# Mutating a nanobody against a peroxiredoxin

The target was a glutathione-dependent peroxiredoxin from Devosiaceae, one of a family of peroxide-reducing enzymes. The site spanned helices and neighbouring loops, offering hydrophobic side chains, exposed backbone and several charges.

Target sequence: MALDVGSKVPSTKVKLVNAEGVKDIDFADLVAQGTSVIFAVPGAFTSTCHLNHMPGYIGHSADFKDAGVDRILCLSVNDHYVMQHWGEQTGALGFVDLIADGNADLAKALKLDKDFSAAGFGTRYVRSSLLVKDGVISHVEIETVPGEVVVSGAPHMLEEAKKNQ

Starting nanobody sequence: EVQLVESGGGVVQPGGSLRLSCAASGFTFSKYIDYWYRQAAGIERELIASILSNGMIYYVDSVKGRFTISRDNSENTMYLQMNSLRAEDTGLYYCARVVVRRGRTGPSSIYWGQGTLVTVSS

Residues are numbered sequentially along each chain, not by an antibody scheme. The nanobody began with all three binding loops engaged: CDR1 on target Pro55 and Thr90, CDR2 on target Leu51 and Asn52, and CDR3 on target Ala19, Gly91, Leu93 and Phe95. Its framework also contributed, with Glu44 and Arg45 forming salt bridges to target Lys162 and Asp63, respectively.

Every structure and effect described here came from computed predictions, not measurements. Each mutant was built from, and compared with, the incumbent, meaning the best design so far.

## 1. Tyr58Asn

Binding to the target after Tyr58Asn was predicted to be about unchanged, and the starting design remained the incumbent. In CDR2, Tyr58 had rested against target Leu51 and Asn52, hydrogen-bonding to the latter. Asparagine gave up Asn52 but kept the Leu51 contact and bonded to that residue's backbone, so one hydrogen bond may have compensated for another.

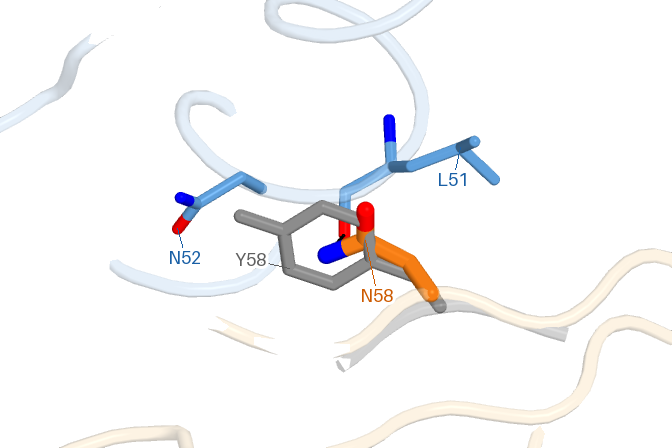
Tyr58Asn beside target Leu51 and Asn52, with the old side chain gray, the new one orange and target residues blue. Dashes in these pictures mark polar contacts in a single prediction; the text goes by what most predictions agree on, which may be fewer bonds.

## 2. Tyr58Arg + Ser109Ala

With Tyr58Arg + Ser109Ala, the complex was predicted to form far less readily. Tyr58 had engaged target Leu51 and Asn52, whereas Ser109 in CDR3 had only grazed target Phe95. The mutant could not be placed reliably, so its contacts were unknown and neither mutation could be singled out.

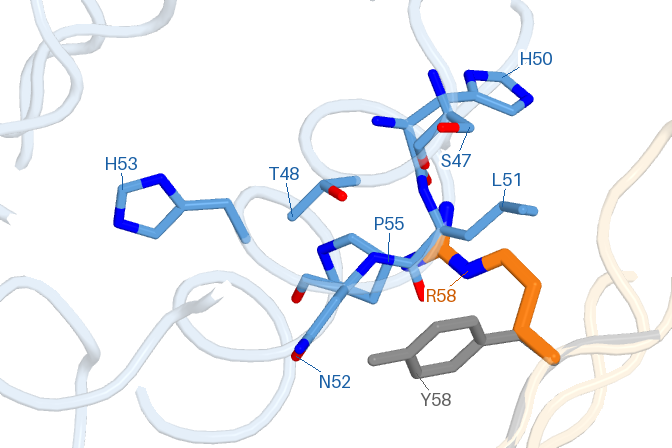
Tyr58Arg, overlaid on the incumbent's pose, near target His50, Leu51, Asn52 and His53.

## 3. Ser108Pro

Ser108Pro brought a large loss of predicted affinity. In CDR3, Ser108 had lain against target Gly91 and shared a backbone-to-backbone hydrogen bond with target Leu93. No dependable binding arrangement emerged for the mutant. Proline lacks an amide hydrogen and restricts the chain's shape, either of which could have disrupted that pairing.

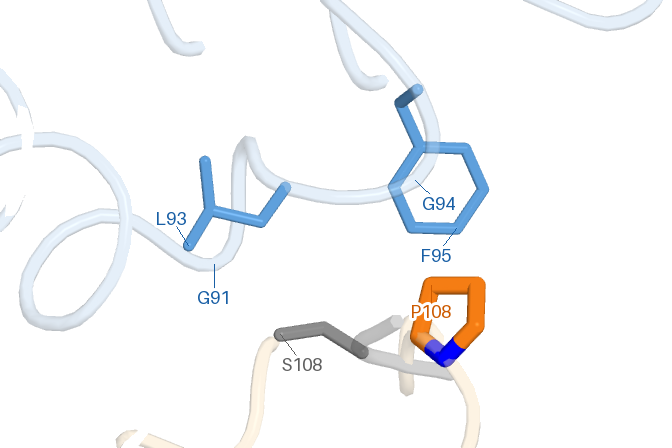
Ser108Pro with target Gly91, Leu93, Gly94 and Phe95.

## 4. Ser53Ala + Asn54Asp

Carrying Ser53Ala + Asn54Asp, the nanobody was expected to bind more strongly, and this mutant became the incumbent. Neither CDR2 position touched the target consistently, before or after, so direct contacts did not explain the gain. An effect on loop shape or overall charge was possible.

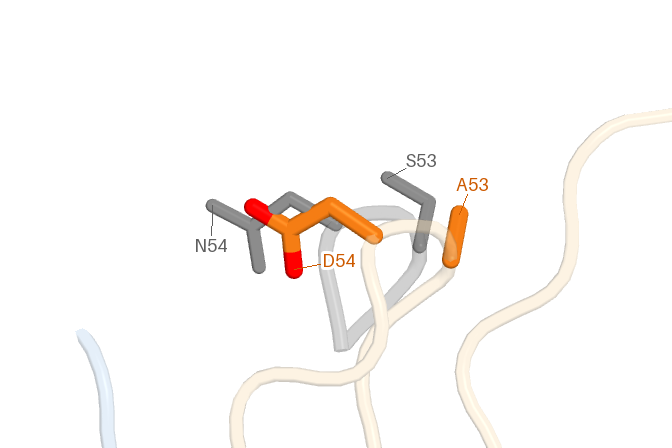
Ser53Ala + Asn54Asp, with no target residue close enough to be drawn.

## 5. Tyr58Glu + Gly106Ala

Predicted binding after Tyr58Glu + Gly106Ala was reduced. Glu58 still touched target Leu51 but lost the packing and hydrogen bond with target Asn52. In CDR3, Ala106 lost the backbone hydrogen bond that glycine had made with target Ala19. New framework contacts, from Tyr37 to target Gly59 and Leu47 to target Pro55, apparently fell short of compensating.

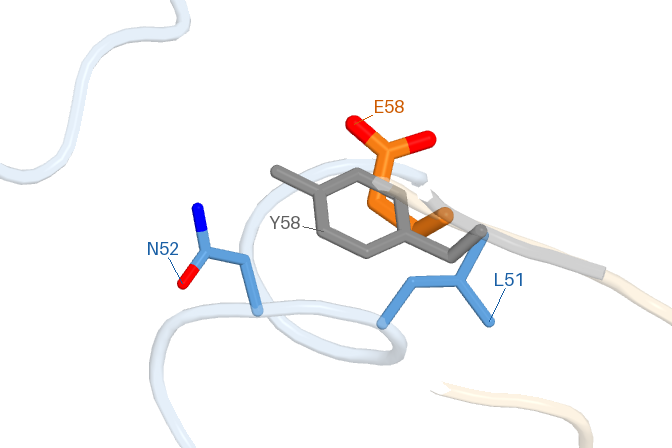
Tyr58Glu beside target Leu51 and Asn52.

## 6. Ser108Tyr

After Ser108Tyr, the complex was expected to form much less readily. Serine had fitted against target Gly91 and hydrogen-bonded to the backbones of target Gly91 and Leu93. The mutant's position on the target was uncertain, but an aromatic ring was probably too bulky for so close an approach.

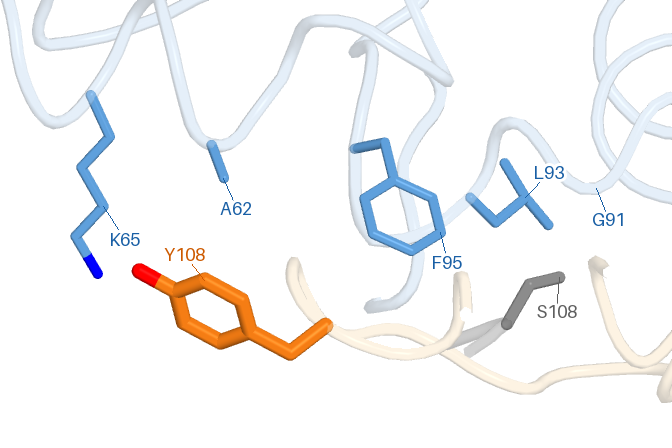
Ser108Tyr, overlaid on the incumbent's pose, near target Ala62, Lys65, Gly91, Leu93 and Phe95.

## 7. Ile33Tyr + Gly103Asn

The Ile33Tyr + Gly103Asn mutant showed a steep drop in predicted affinity. In CDR1, Tyr33 kept isoleucine's contact with target Thr90 and added packing and a hydrogen bond to the backbone of target Gln89. In CDR3, Asn103 lost glycine's faint touch on target Glu88, while binder Arg104 settled against that glutamate. These mostly added contacts did not account for the drop.

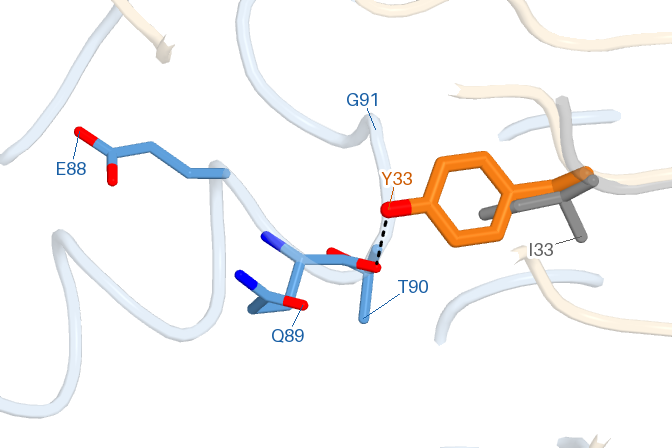
Ile33Tyr with target Glu88, Gln89, Thr90 and Gly91.

## 8. Arg104Ile + Pro107Asp

With Arg104Ile + Pro107Asp in CDR3, the nanobody was predicted to bind less strongly. Position 104 exchanged a marginal contact with target Glu88 for one with target Ala19, and position 107 moved from Ala19 to target Gly94. Removing a positive charge and adding a negative one may have been unfavorable near that glutamate, as may losing proline's rigidity.

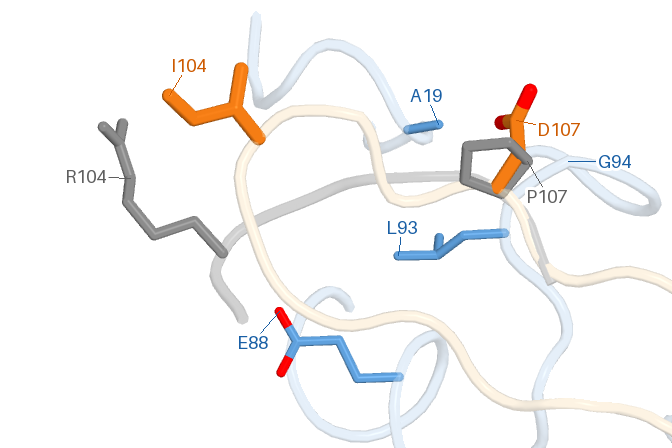
Arg104Ile + Pro107Asp with target Ala19, Glu88, Leu93 and Gly94.

## 9. Ile33Met

Modelled binding after Ile33Met was improved, making this mutant the incumbent. Methionine rested on target Thr90 as isoleucine had, and nearby binder Lys31 gained a hydrogen bond to target Gln89. The longer, unbranched side chain may have let CDR1 settle more comfortably against this helix.

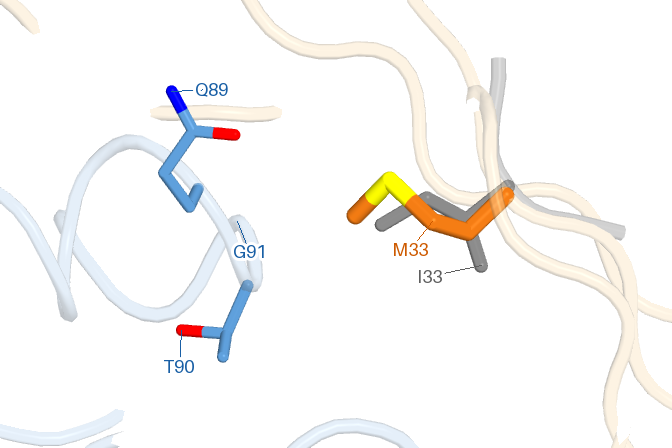
Ile33Met beside target Gln89, Thr90 and Gly91.

## 10. Tyr35Ile + Tyr58Asn

With Tyr35Ile + Tyr58Asn, the complex was computed to form far less readily. Tyr35 in CDR1 had leaned on target Pro55, which isoleucine scarcely reached, while Asn58 again traded target Asn52 for the backbone of target Leu51. Binder Met33 shifted from target Thr90 to Pro55, and binder Lys31 lost its bond to target Gln89. Because Tyr58Asn had been tolerated in the starting design, Tyr35Ile was the likelier cause.

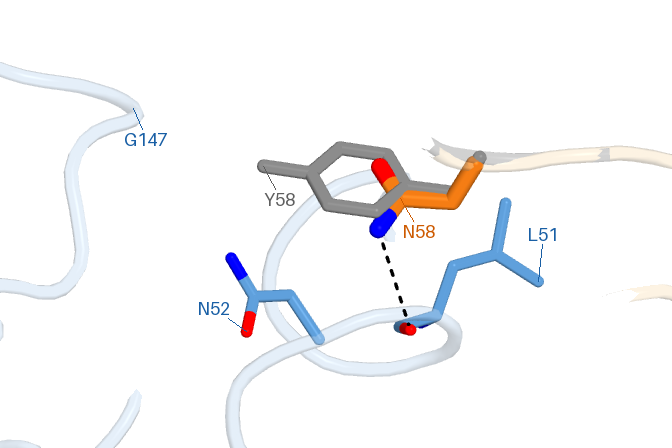
Tyr58Asn with target Leu51, Asn52 and Gly147.

## 11. Pro107Asn + Ile110Leu

Pro107Asn + Ile110Leu left predicted affinity roughly level and was not carried forward. In this incumbent, Pro107 only brushed target Ala19, Leu93 and Gly94, whereas asparagine sat against Gly94. Leu110 preserved isoleucine's contact with target Phe95 and also reached target Gly59. Exchanging one aliphatic side chain for another probably kept the hydrophobic fit.

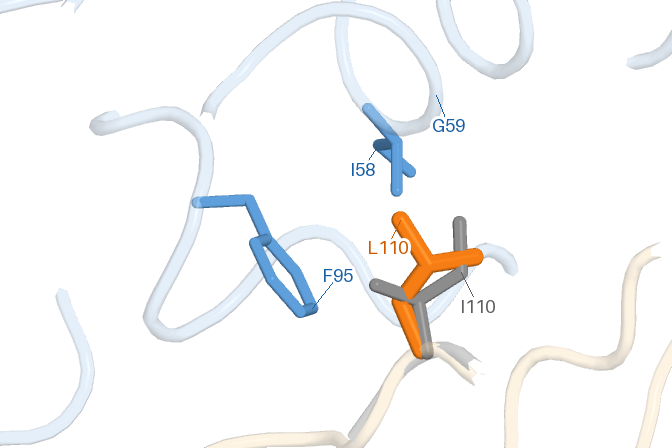
Ile110Leu with target Ile58, Gly59 and Phe95.

## 12. Met33Val

Carrying Met33Val, the nanobody was expected to bind much less strongly. Where methionine had pressed against target Thr90, valine only skimmed it and its neighbour Gln89. Binder Lys31 lost its hydrogen bond to target Gln89, and binder Glu44 came away from target Pro155. Valine appeared too short to span the gap.

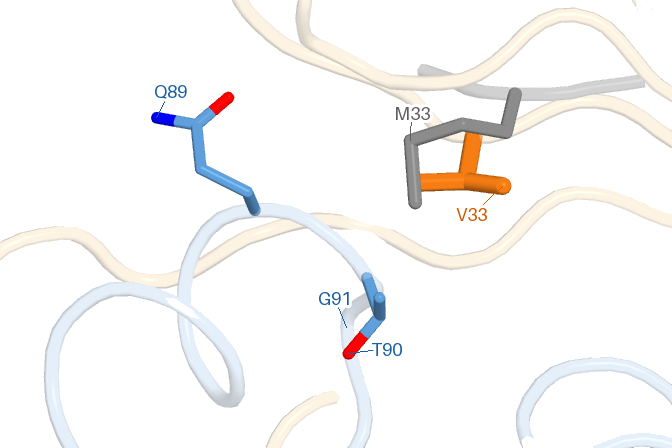
Met33Val beside target Gln89, Thr90 and Gly91.

## 13. Tyr35Ile + Val100Asn

Predicted binding after Tyr35Ile + Val100Asn was sharply reduced. Ile35 again gave up most of tyrosine's contact with target Pro55, and the bond from binder Lys31 to target Gln89 disappeared. In CDR3, Asn100 bonded to the backbone of target Glu88, which valine had hardly touched. A second large loss with Tyr35Ile suggested that the ring mattered, although that mutation was never tested alone.

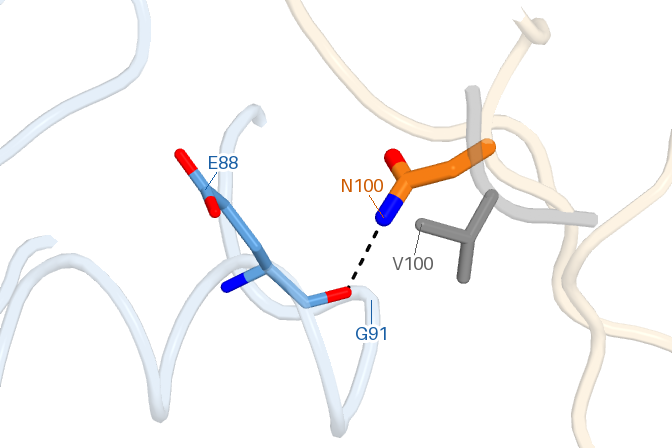
Val100Asn with target Glu88 and Gly91.

## 14. Arg101Pro + Thr105Gly

With Arg101Pro + Thr105Gly, the complex was predicted to form more readily, and the mutant became the incumbent. Position 101 had no lasting target contact in either form. Position 105 went from grazing target Ala19 to grazing target Glu88 and Leu93. These contacts explained little, but proline restricts a backbone and glycine frees it, so the pair may have favored a better CDR3 shape.

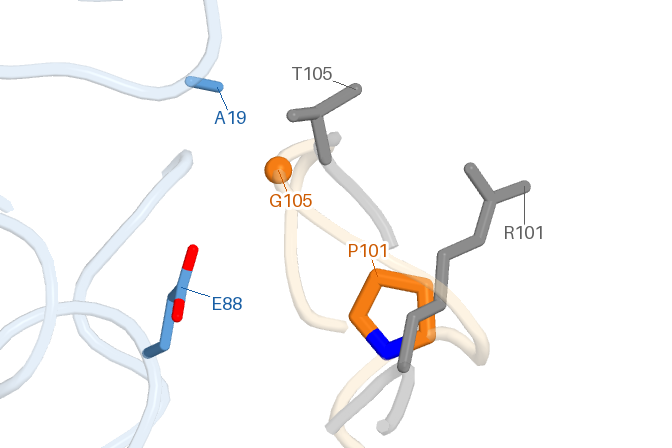
Arg101Pro + Thr105Gly with target Ala19 and Glu88.

## 15. Tyr58Glu

Tyr58Glu alone produced a loss of predicted affinity. Glutamate stayed against target Leu51 but surrendered tyrosine's packing and hydrogen bond with target Asn52. Unlike asparagine, it made no replacement bond to the target backbone. Tyrosine and asparagine side chains can donate hydrogen bonds and a charged glutamate cannot, which may explain the difference.

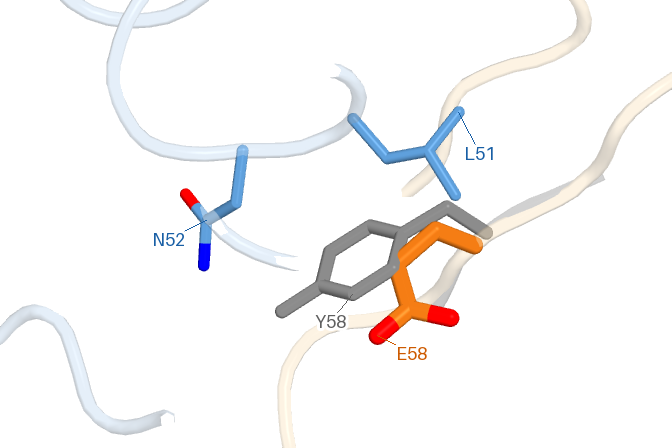
Tyr58Glu with target Leu51 and Asn52.

## 16. Met33Val

When Met33Val was applied to the newer incumbent, the nanobody was again predicted to bind less strongly, though by a smaller margin. Firm contact with target Thr90 dwindled to a light touch on it and Gln89, again suggesting insufficient reach. Binder Tyr37 gained contact with target Gly59, but binder Arg45 lost its packing against target His60, and binder Ser50 its bond to the backbone of target Leu51.

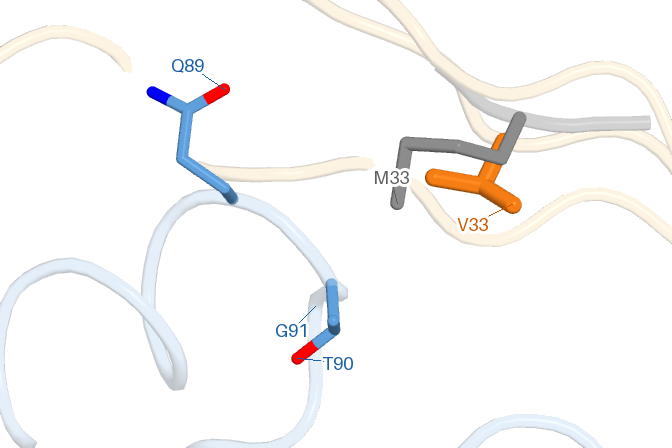
Met33Val with target Gln89, Thr90 and Gly91.

## 17. Pro107Lys + Ser108Pro

Computed binding after Pro107Lys + Ser108Pro was reduced. Lys107 lost proline's contact with target Ala19. Pro108 lay against target Gly91, Leu93 and Phe95 but made none of serine's hydrogen bonds. Packing also lapsed between binder Arg45 and target His60, and between binder Val98 and target Gly91. The missing bonds fitted the earlier Ser108Pro result, although either mutation could have contributed here.

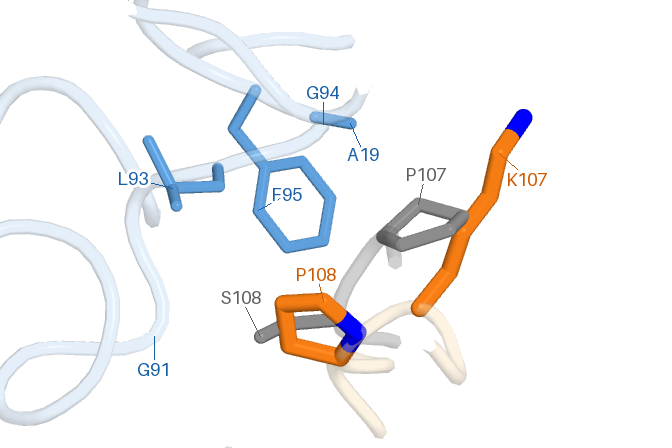
Pro107Lys + Ser108Pro with target Ala19, Gly91, Leu93, Gly94 and Phe95.

## 18. Ser108Tyr

With Ser108Tyr in this incumbent, the complex was once more expected to form far less readily. Serine had nestled against target Gly91 and Phe95 while bonding to the backbones of target Gly91 and Leu93. The mutant yielded no trustworthy placement, so crowding by the ring remained an inference.

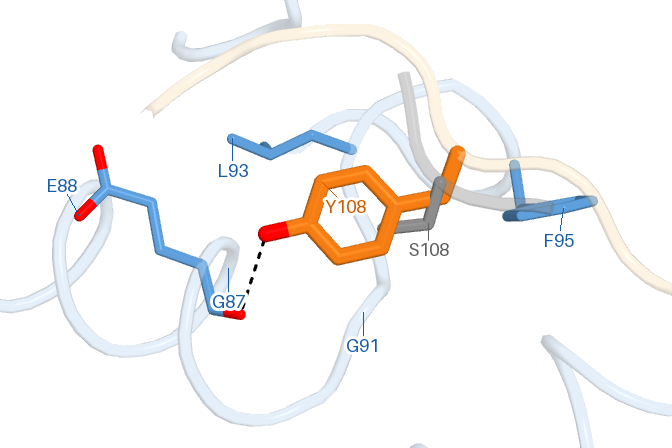
Ser108Tyr with target Gly87, Glu88, Gly91, Leu93 and Phe95.

## The final design

The best design was mutant 14, which carried Ile33Met + Ser53Ala + Asn54Asp + Arg101Pro + Thr105Gly. Its predicted binding was far better than that of the starting nanobody, and its interface was modelled with confidence.

Final sequence: EVQLVESGGGVVQPGGSLRLSCAASGFTFSKYMDYWYRQAAGIERELIASILADGMIYYVDSVKGRFTISRDNSENTMYLQMNSLRAEDTGLYYCARVVVPRGRGGPSSIYWGQGTLVTVSS

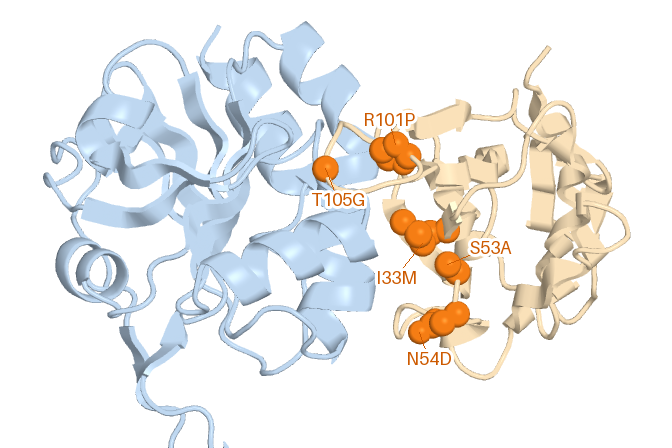
The final complex, with the target pale blue, the binder pale orange and side chains that differ from the start as orange spheres.

## What this target wants from a binder

The predictions favored a flexible hydrophobic side chain at binder position 33, long enough to reach target Thr90: methionine did better than isoleucine or valine. At 108 they favored a small serine, bonded to the target backbone at Gly91 and Leu93. At 58, a neutral hydrogen-bond donor, tyrosine or asparagine, suited the patch around target Leu51 and Asn52. With less certainty, they favored an aromatic ring at 35 against target Pro55, and either isoleucine or leucine at 110 against target Phe95.

The final model also paired binder Glu44, Arg45 and Arg104 with target Lys162, Asp63 and Glu88, respectively, and bonded binder Tyr37 to the backbone of target Pro55, though no mutant isolated these interactions. The binder pairs Ala53 with Asp54 and Pro101 with Gly105 were favored despite little or no target contact.

The predictions argued against proline or tyrosine at 108, valine at 33 and glutamate at 58. Arginine at 58, tyrosine at 33 and isoleucine at 35 also looked unfavorable, though each appeared only alongside another mutation.